Engineer: The target is a DUF2958 domain-containing protein from Mucilaginibacter, possibly just one domain of it. Its site spans exposed strands, with loops and helices alongside.

The target sequence is: MENKYPKLFTDEQFSKLIENGSDNSFEKDYPPVVKLFMTNTLCTWLISELDPGYPEIAFGLCDLGMGFPEMGSVSIQKLLDAEDFWRCIKRDNFFEGNYPLSVYAYAARRDEAITENETALKNAAKALKL

The starting minibinder is: VNIDNVKRVIEKAIRALALEAAALPGDGTATATLLAKADDASAFNDDFQDQVRDIIESAVEGLDDGDLESVEYDLEVDPETGSLIITIRITA

Folding the sequences together gives this model.
Amino acid sequence: MENKYPKLFTDEQFSKLIENGSDNSFEKDYPPVVKLFMTNTLCTWLISELDPGYPEIAFGLCDLGMGFPEMGSVSIQKLLDAEDFWRCIKRDNFFEGNYPLSVYAYAARRDEAITENETALKNAAKALKL
Amino acid sequence: VNIDNVKRVIEKAIRALALEAAALPGDGTATATLLAKADDASAFNDDFQDQVRDIIESAVEGLDDGDLESVEYDLEVDPETGSLIITIRITA
Repeated sequence: MENKYPKLFTDEQFSKLIENGSDNSFEKDYPPVVKLFMTNTLCTWLISELDPGYPEIAFGLCDLGMGFPEMGSVSIQKLLDAEDFWRCIKRDNFFEGNYPLSVYAYAARRDEAITENETALKNAAKALKL
Repeated sequence: VNIDNVKRVIEKAIRALALEAAALPGDGTATATLLAKADDASAFNDDFQDQVRDIIESAVEGLDDGDLESVEYDLEVDPETGSLIITIRITA
């Protein structure tokens, strides 16, 4: 499948996201592959899967900066349609997803925001017995 | 729209929500919002939505540590995009 969102995903990231979203693996709690954010806002998304039939639909962890990060789906096209002169969707090129998505979700719920703090993530993994 | 893909995402979300709700201090409530897309919004008719409700209820029934206090869900077709919005709330 050709990369439908080359602004946001590398070809390798796009392929991994589609692979994770396909029903071919018995492992279901994938690490986030990419971190997206909107400039000049507190909005952040950790994305672990794309729907292979409708790659616009992403699954991950959403933090809109209101203290209630939540796991769920988001439309990539809706994010791009929300851009304006000051607020653009960008990829964090330094992000590495070293824990399953559920670990990030647990840590984010406790911190009231998405965190990459290693201590918080290790504590979350221990609490979930991962 | 592929109902099997919707089922897979719902099952994944419910498993994660149940773990989050049971592991959190305090009231133990966790929520997820899921989206499904189709070429035509008419695909999200009453029969399709009933199938989604059955998937949610079956996934909750299949939880190994399912001493959940409540599971609430809502389905809505977004009039602007034609997508199906699935909201699931789990309290443990």

Analyst: Every structure and binding outcome here is computed, not measured. The binder's first helix lies across target Glu49, Phe59 and Met71, while its first strand pairs with the target backbone at Ser73.

Engineer: The first trial puts arginine in place of Ala30, isoleucine in place of Leu34, glutamate in place of Leu35 and serine in place of Lys37, all on that binder strand. Does this reduce binding?

Analyst: Yes, predicted binding falls sharply. Ile34 loses target Phe59 and Gly72, Glu35 loses Ile57 and Val74, and Ser37 trades the Glu56 salt bridge for a hydrogen bond. Arg30 also sits near the like-charged target Arg109. Any of these could contribute.

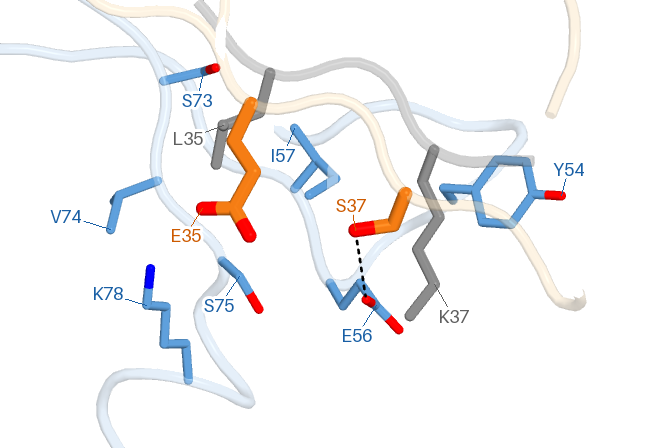
Glutamate at 35 and serine at 37 near target Glu56, Ile57 and Val74, with old side chains gray, new ones orange and target residues blue. Here and below, any dashes link polar atoms that lie close in one sampled model; a bond that most other predictions lack is treated as absent in the text.

Engineer: With only isoleucine in place of Lys37, is the binder less sticky?

Analyst: Yes, it is predicted to be less sticky. Isoleucine still rests against target Tyr54, Glu56 and Ile57, but cannot pair with Glu56's charge, a likely cost. Two backbone hydrogen bonds elsewhere also disappear.

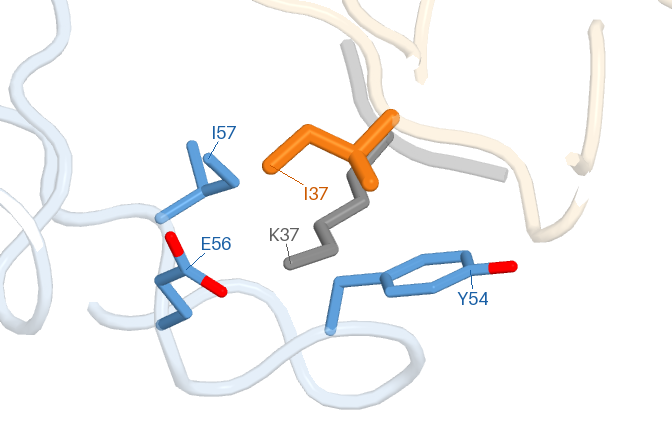
Isoleucine at 37 with target Tyr54, Glu56 and Ile57.

Engineer: Should threonine in place of Arg8, isoleucine in place of Glu20, isoleucine in place of Leu34 and phenylalanine in place of Asp39 bind worse than the baseline?

Analyst: Yes, far worse in the prediction, with no reliable pose. Arg8's salt bridge to target Glu49 and Asp39's side-chain hydrogen bond to Tyr54 become impossible, but the mutations cannot be judged separately.

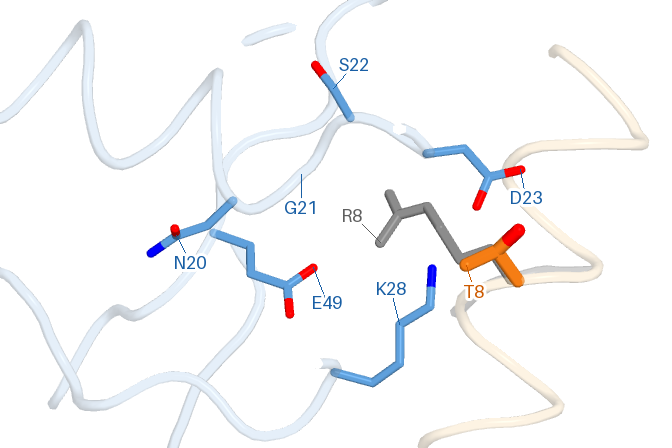
Threonine at 8, overlaid on the earlier pose, near target Gly21 and Glu49.

Engineer: Is arginine in place of Asn5, with aspartate in place of Thr81, a gain or a loss?

Analyst: A predicted gain, and the new baseline. Both positions had little target contact. Now helix residue Arg5 forms a salt bridge with target Glu49, and loop residue Asp81 with Lys78. Either charge match could help.

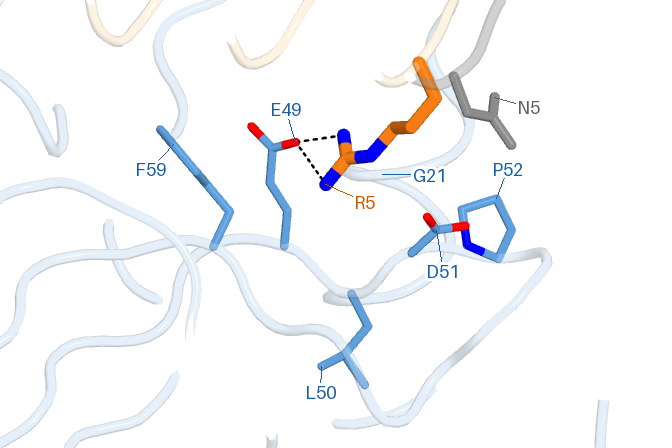
Arginine at 5 with target Gly21 and Glu49.

Engineer: Does isoleucine in place of Val9 reduce binding?

Analyst: No, predicted binding holds, so the baseline stays. Both hydrophobic side chains reach from the helix to target Phe59, though binder Arg8 loses its Glu49 salt bridge.

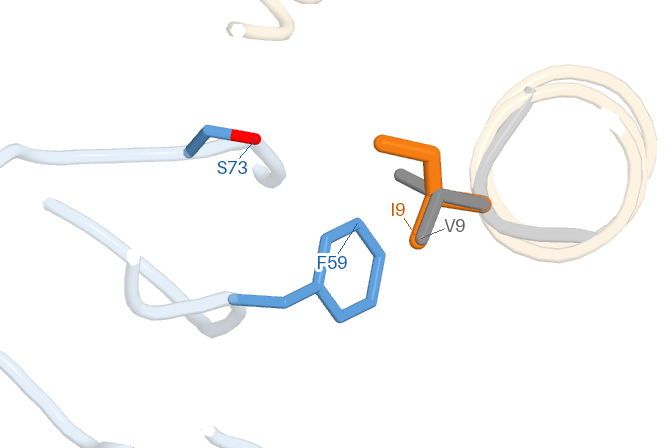
Isoleucine at 9 with target Phe59 and Ser73.

Engineer: With arginine in place of Leu19, further along the helix, is the binder less sticky?

Analyst: No, it is modelled as about equally sticky, and is not kept. Arginine's long stem apparently substitutes for leucine against target Leu128.

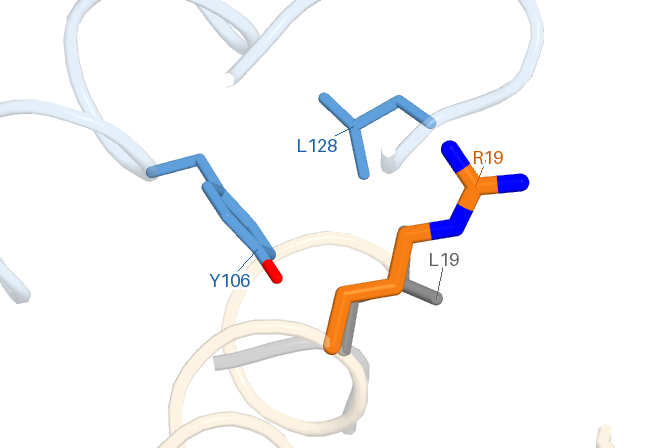
Arginine at 19 with target Tyr106 and Leu128.

Engineer: Should threonine in place of Arg5 and proline in place of Ala23 bind worse?

Analyst: Yes, the prediction is far worse, and the pose changes. Thr5 loses the bridge to target Glu49, and Pro23 leaves Tyr106 and Arg110. Proline may also distort the helix end.

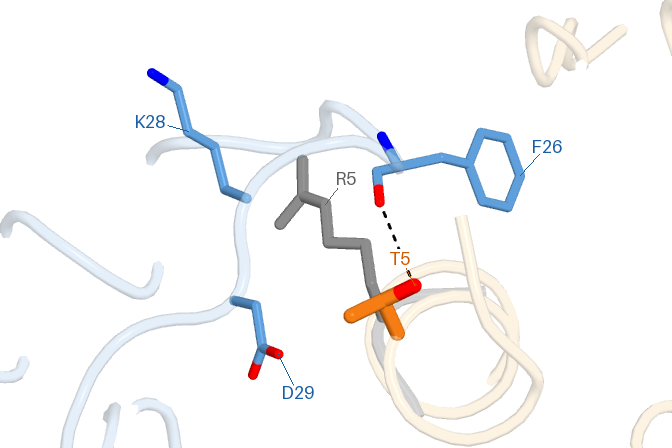
Threonine at 5 near target Phe26 and Asp29, with the old binder overlaid on the new pose.

Engineer: Is glutamate in place of Leu34 a gain or a loss?

Analyst: A large predicted loss, leaving no dependable pose. Leucine covers target Phe59 and Gly72, where burying a charge is probably costly. Isoleucine also appears only in much poorer variants, so shape may matter too.

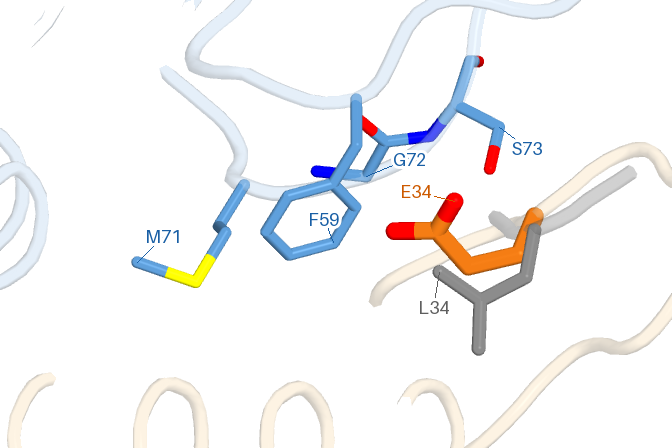
Glutamate at 34, overlaid on the earlier pose, near target Phe59 and Gly72.

Engineer: Do threonine in place of Val1 and arginine in place of Ala23 reduce binding?

Analyst: No, computed binding holds, and the baseline stands. Thr1 loses a backbone hydrogen bond to target Tyr54. Arg23 stays against Tyr106 and hydrogen-bonds to Ala127's backbone instead of Arg110's. These changes may offset each other.

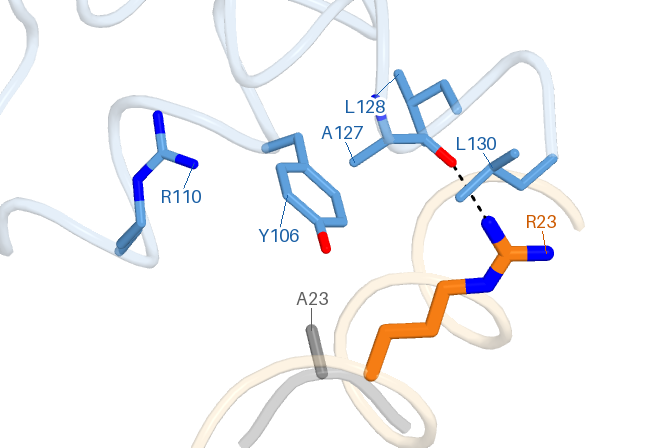
Arginine at 23 with target Tyr106, Arg110 and Ala127.

Engineer: With leucine in place of Ala16, is the binder less sticky?

Analyst: No, it is predicted to be stickier, and becomes the baseline. From mid-helix, alanine touches only target Met71, while leucine also reaches Phe59 and Asp29. It probably fills spare room over a largely hydrophobic patch.

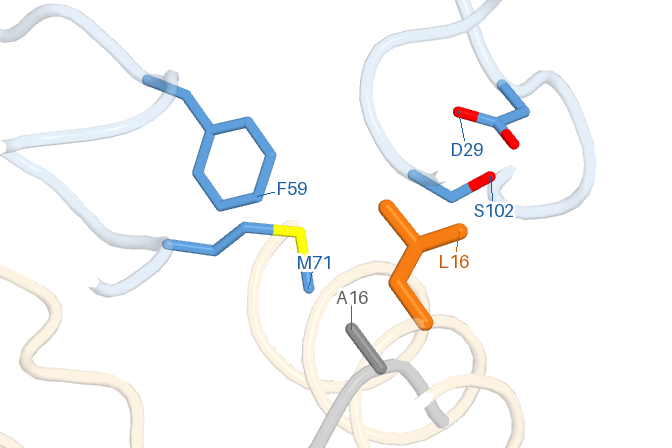
Leucine at 16 with target Asp29, Phe59 and Met71.

Engineer: Should aspartate in place of Glu11, arginine in place of Lys12, isoleucine in place of Leu35 and tyrosine in place of Asp78 bind worse?

Analyst: Yes, worse than the baseline, as modelled. Asp11 and Ile35 preserve their contacts. Arg12 keeps the bridge to target Glu49 but loses Phe26 and Phe59, and Tyr78 gives up a bridge to target Lys78. Either loss might matter.

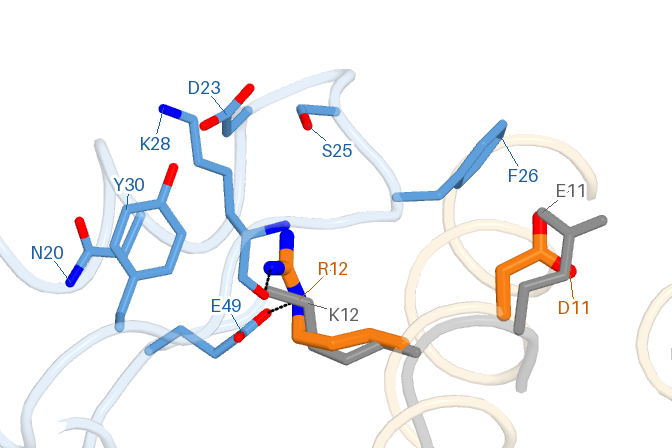
Arginine at 12 and aspartate at 11 near target Phe26, Lys28 and Glu49.

Engineer: Is tryptophan in place of Pro25, with arginine in place of Lys37, a gain or a loss?

Analyst: A predicted loss, which the local contacts do not explain. In the loop, Trp25 adds target Tyr106 and Arg109 to proline's Arg110 contact, while Arg37 retains lysine's partners.

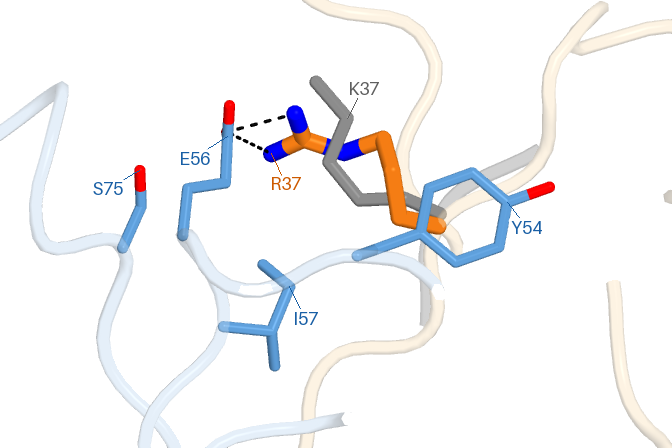
Arginine at 37 with target Tyr54, Glu56 and Ile57.

Engineer: Do aspartate in place of Glu11 and isoleucine in place of Lys12 reduce binding?

Analyst: Yes, greatly in the prediction, and no pose is trustworthy. Lysine lays its stem against target Phe26 and Phe59 and pairs its charge with Glu49. Short, uncharged isoleucine cannot do both, making it the likelier cause, though it is not isolated.

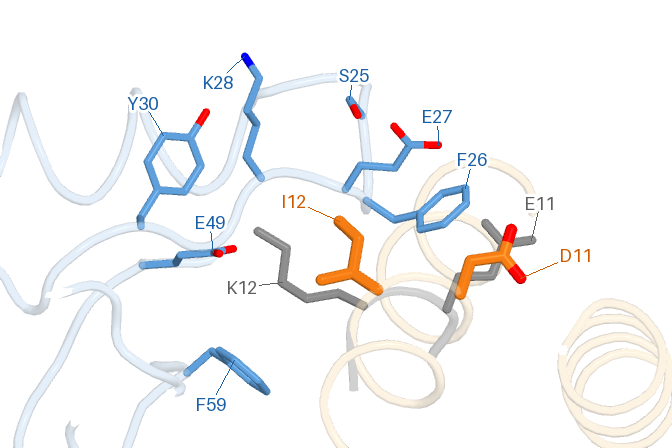
Isoleucine at 12 and aspartate at 11, overlaid on the earlier pose, near target Phe26, Glu49 and Phe59.

Engineer: With arginine in place of Leu16, is the binder less sticky?

Analyst: Yes, far less sticky by prediction. The binder settles differently, with Arg16 only grazing target Asn24 and Asp51. The space over Phe59 and Met71 seems unsuited to a long, charged side chain.

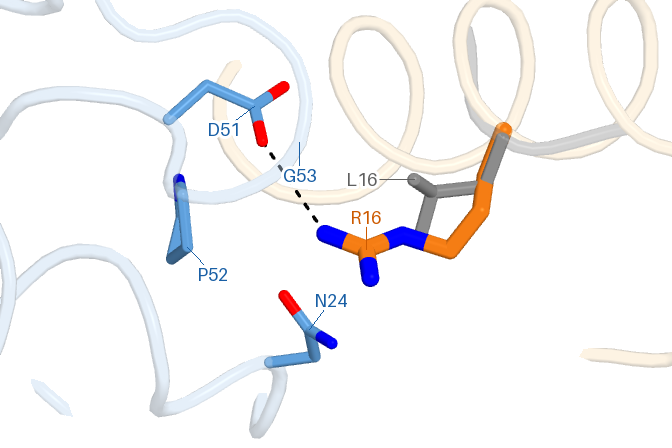
Arginine at 16 near target Asn24 and Asp51, with the old binder overlaid on the new pose.

Engineer: Should proline in place of Leu24 and serine in place of Lys37 bind worse?

Analyst: Yes, they are expected to. In the loop, Pro24 swaps packing against target Tyr106 and Arg109 for a backbone hydrogen bond to Tyr106. Ser37 keeps Tyr54 but loses Ile57 and the Glu56 bridge. Both plausibly contribute.

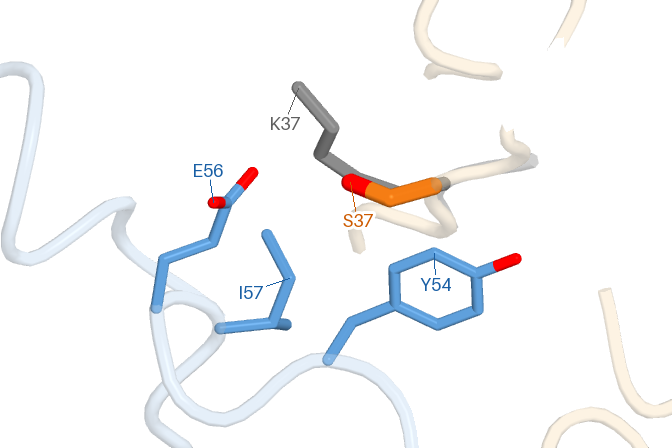
Serine at 37 with target Tyr54, Glu56 and Ile57.

Engineer: Is isoleucine in place of Pro25, with leucine in place of Asp78, a gain or a loss?

Analyst: A computed loss. Ile25 loses target Arg110, and Leu78, on the binder's second strand, cannot form aspartate's bridge to target Lys78. Their shares are unclear.

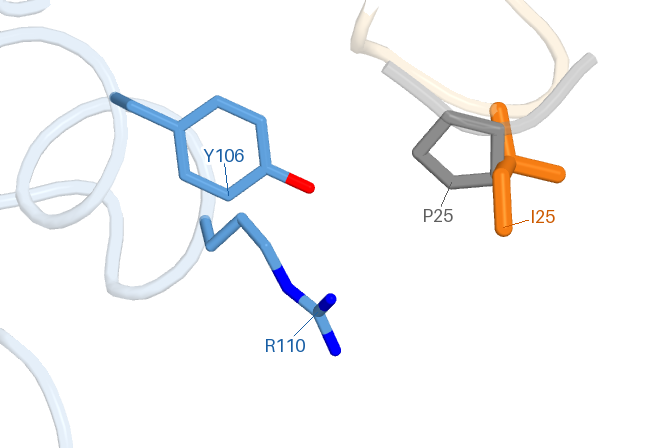
Isoleucine at 25 near target Tyr106 and Arg110.

Engineer: On this baseline, does arginine in place of Leu19 reduce binding?

Analyst: No, predicted binding again holds, and the baseline stays. Arginine keeps target Leu128 and now adds a salt bridge to Asp29 and a hydrogen bond to Ser102. Binder Leu16 loses Phe59, perhaps cancelling the benefit.

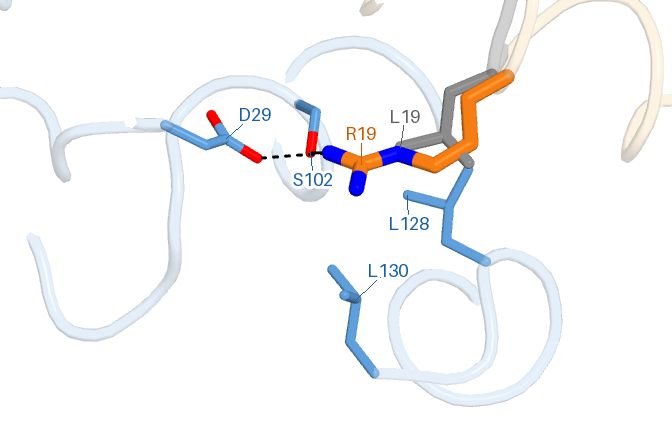
Arginine at 19 with target Asp29, Ser102 and Leu128.

Engineer: With isoleucine in place of Val9, glutamine in place of Glu11, arginine in place of Leu19 and phenylalanine in place of Ser83, is the binder less sticky?

Analyst: No, it is modelled as stickier, and all four carry forward. Ile9 sits more firmly on target Phe59, Gln11 keeps Phe26, and Arg19 again reaches Asp29 and Ser102. On the third strand, Phe83 lies against target Ser75 and Lys78, where serine had no steady contact. Ile9 and Arg19 were each neutral alone, which hints at Phe83, Gln11 or the combination.

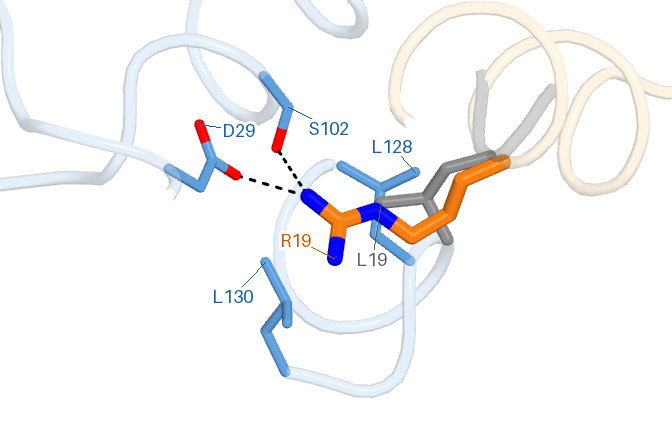
Arginine at 19 in the combined variant, with target Asp29, Ser102 and Leu128.

Engineer: Which design is best overall?

Analyst: That one, with a confidently modelled interface and far better predicted binding than the start. It carries the new Arg5, Ile9, Gln11, Leu16, Arg19, Asp81 and Phe83.

Its sequence is: VNIDRVKRIIQKAIRLLAREAAALPGDGTATATLLAKADDASAFNDDFQDQVRDIIESAVEGLDDGDLESVEYDLEVDPEDGFLIITIRITA

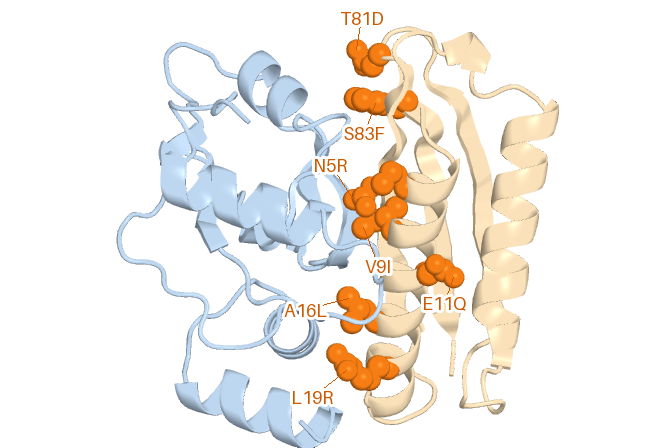
The final complex, with the target pale blue, the binder pale orange and side chains that differ from the start as orange spheres.

Engineer: What does this target want from a binder?

Analyst: The predictions favor hydrophobic cover over target Phe59 and Met71, from binder Leu16, Leu34 and valine or isoleucine at 9. Beside it, the binder strand pairs with target Ser73 while Leu35 covers Ile57 and Val74.

Around that core, they favor matched charges: binder Arg8 and Lys12 toward target Glu49, Lys37 toward Glu56, and Asp81 toward Lys78. Binder Arg5 and Phe83 accompany gains, though neither is isolated, and position 19 accepts leucine or arginine.

They disfavor arginine at 16, glutamate at 34 and isoleucine at 37. Variants replacing Lys12, Leu24, Pro25 or Asp78 also fare worse, although always alongside other mutations.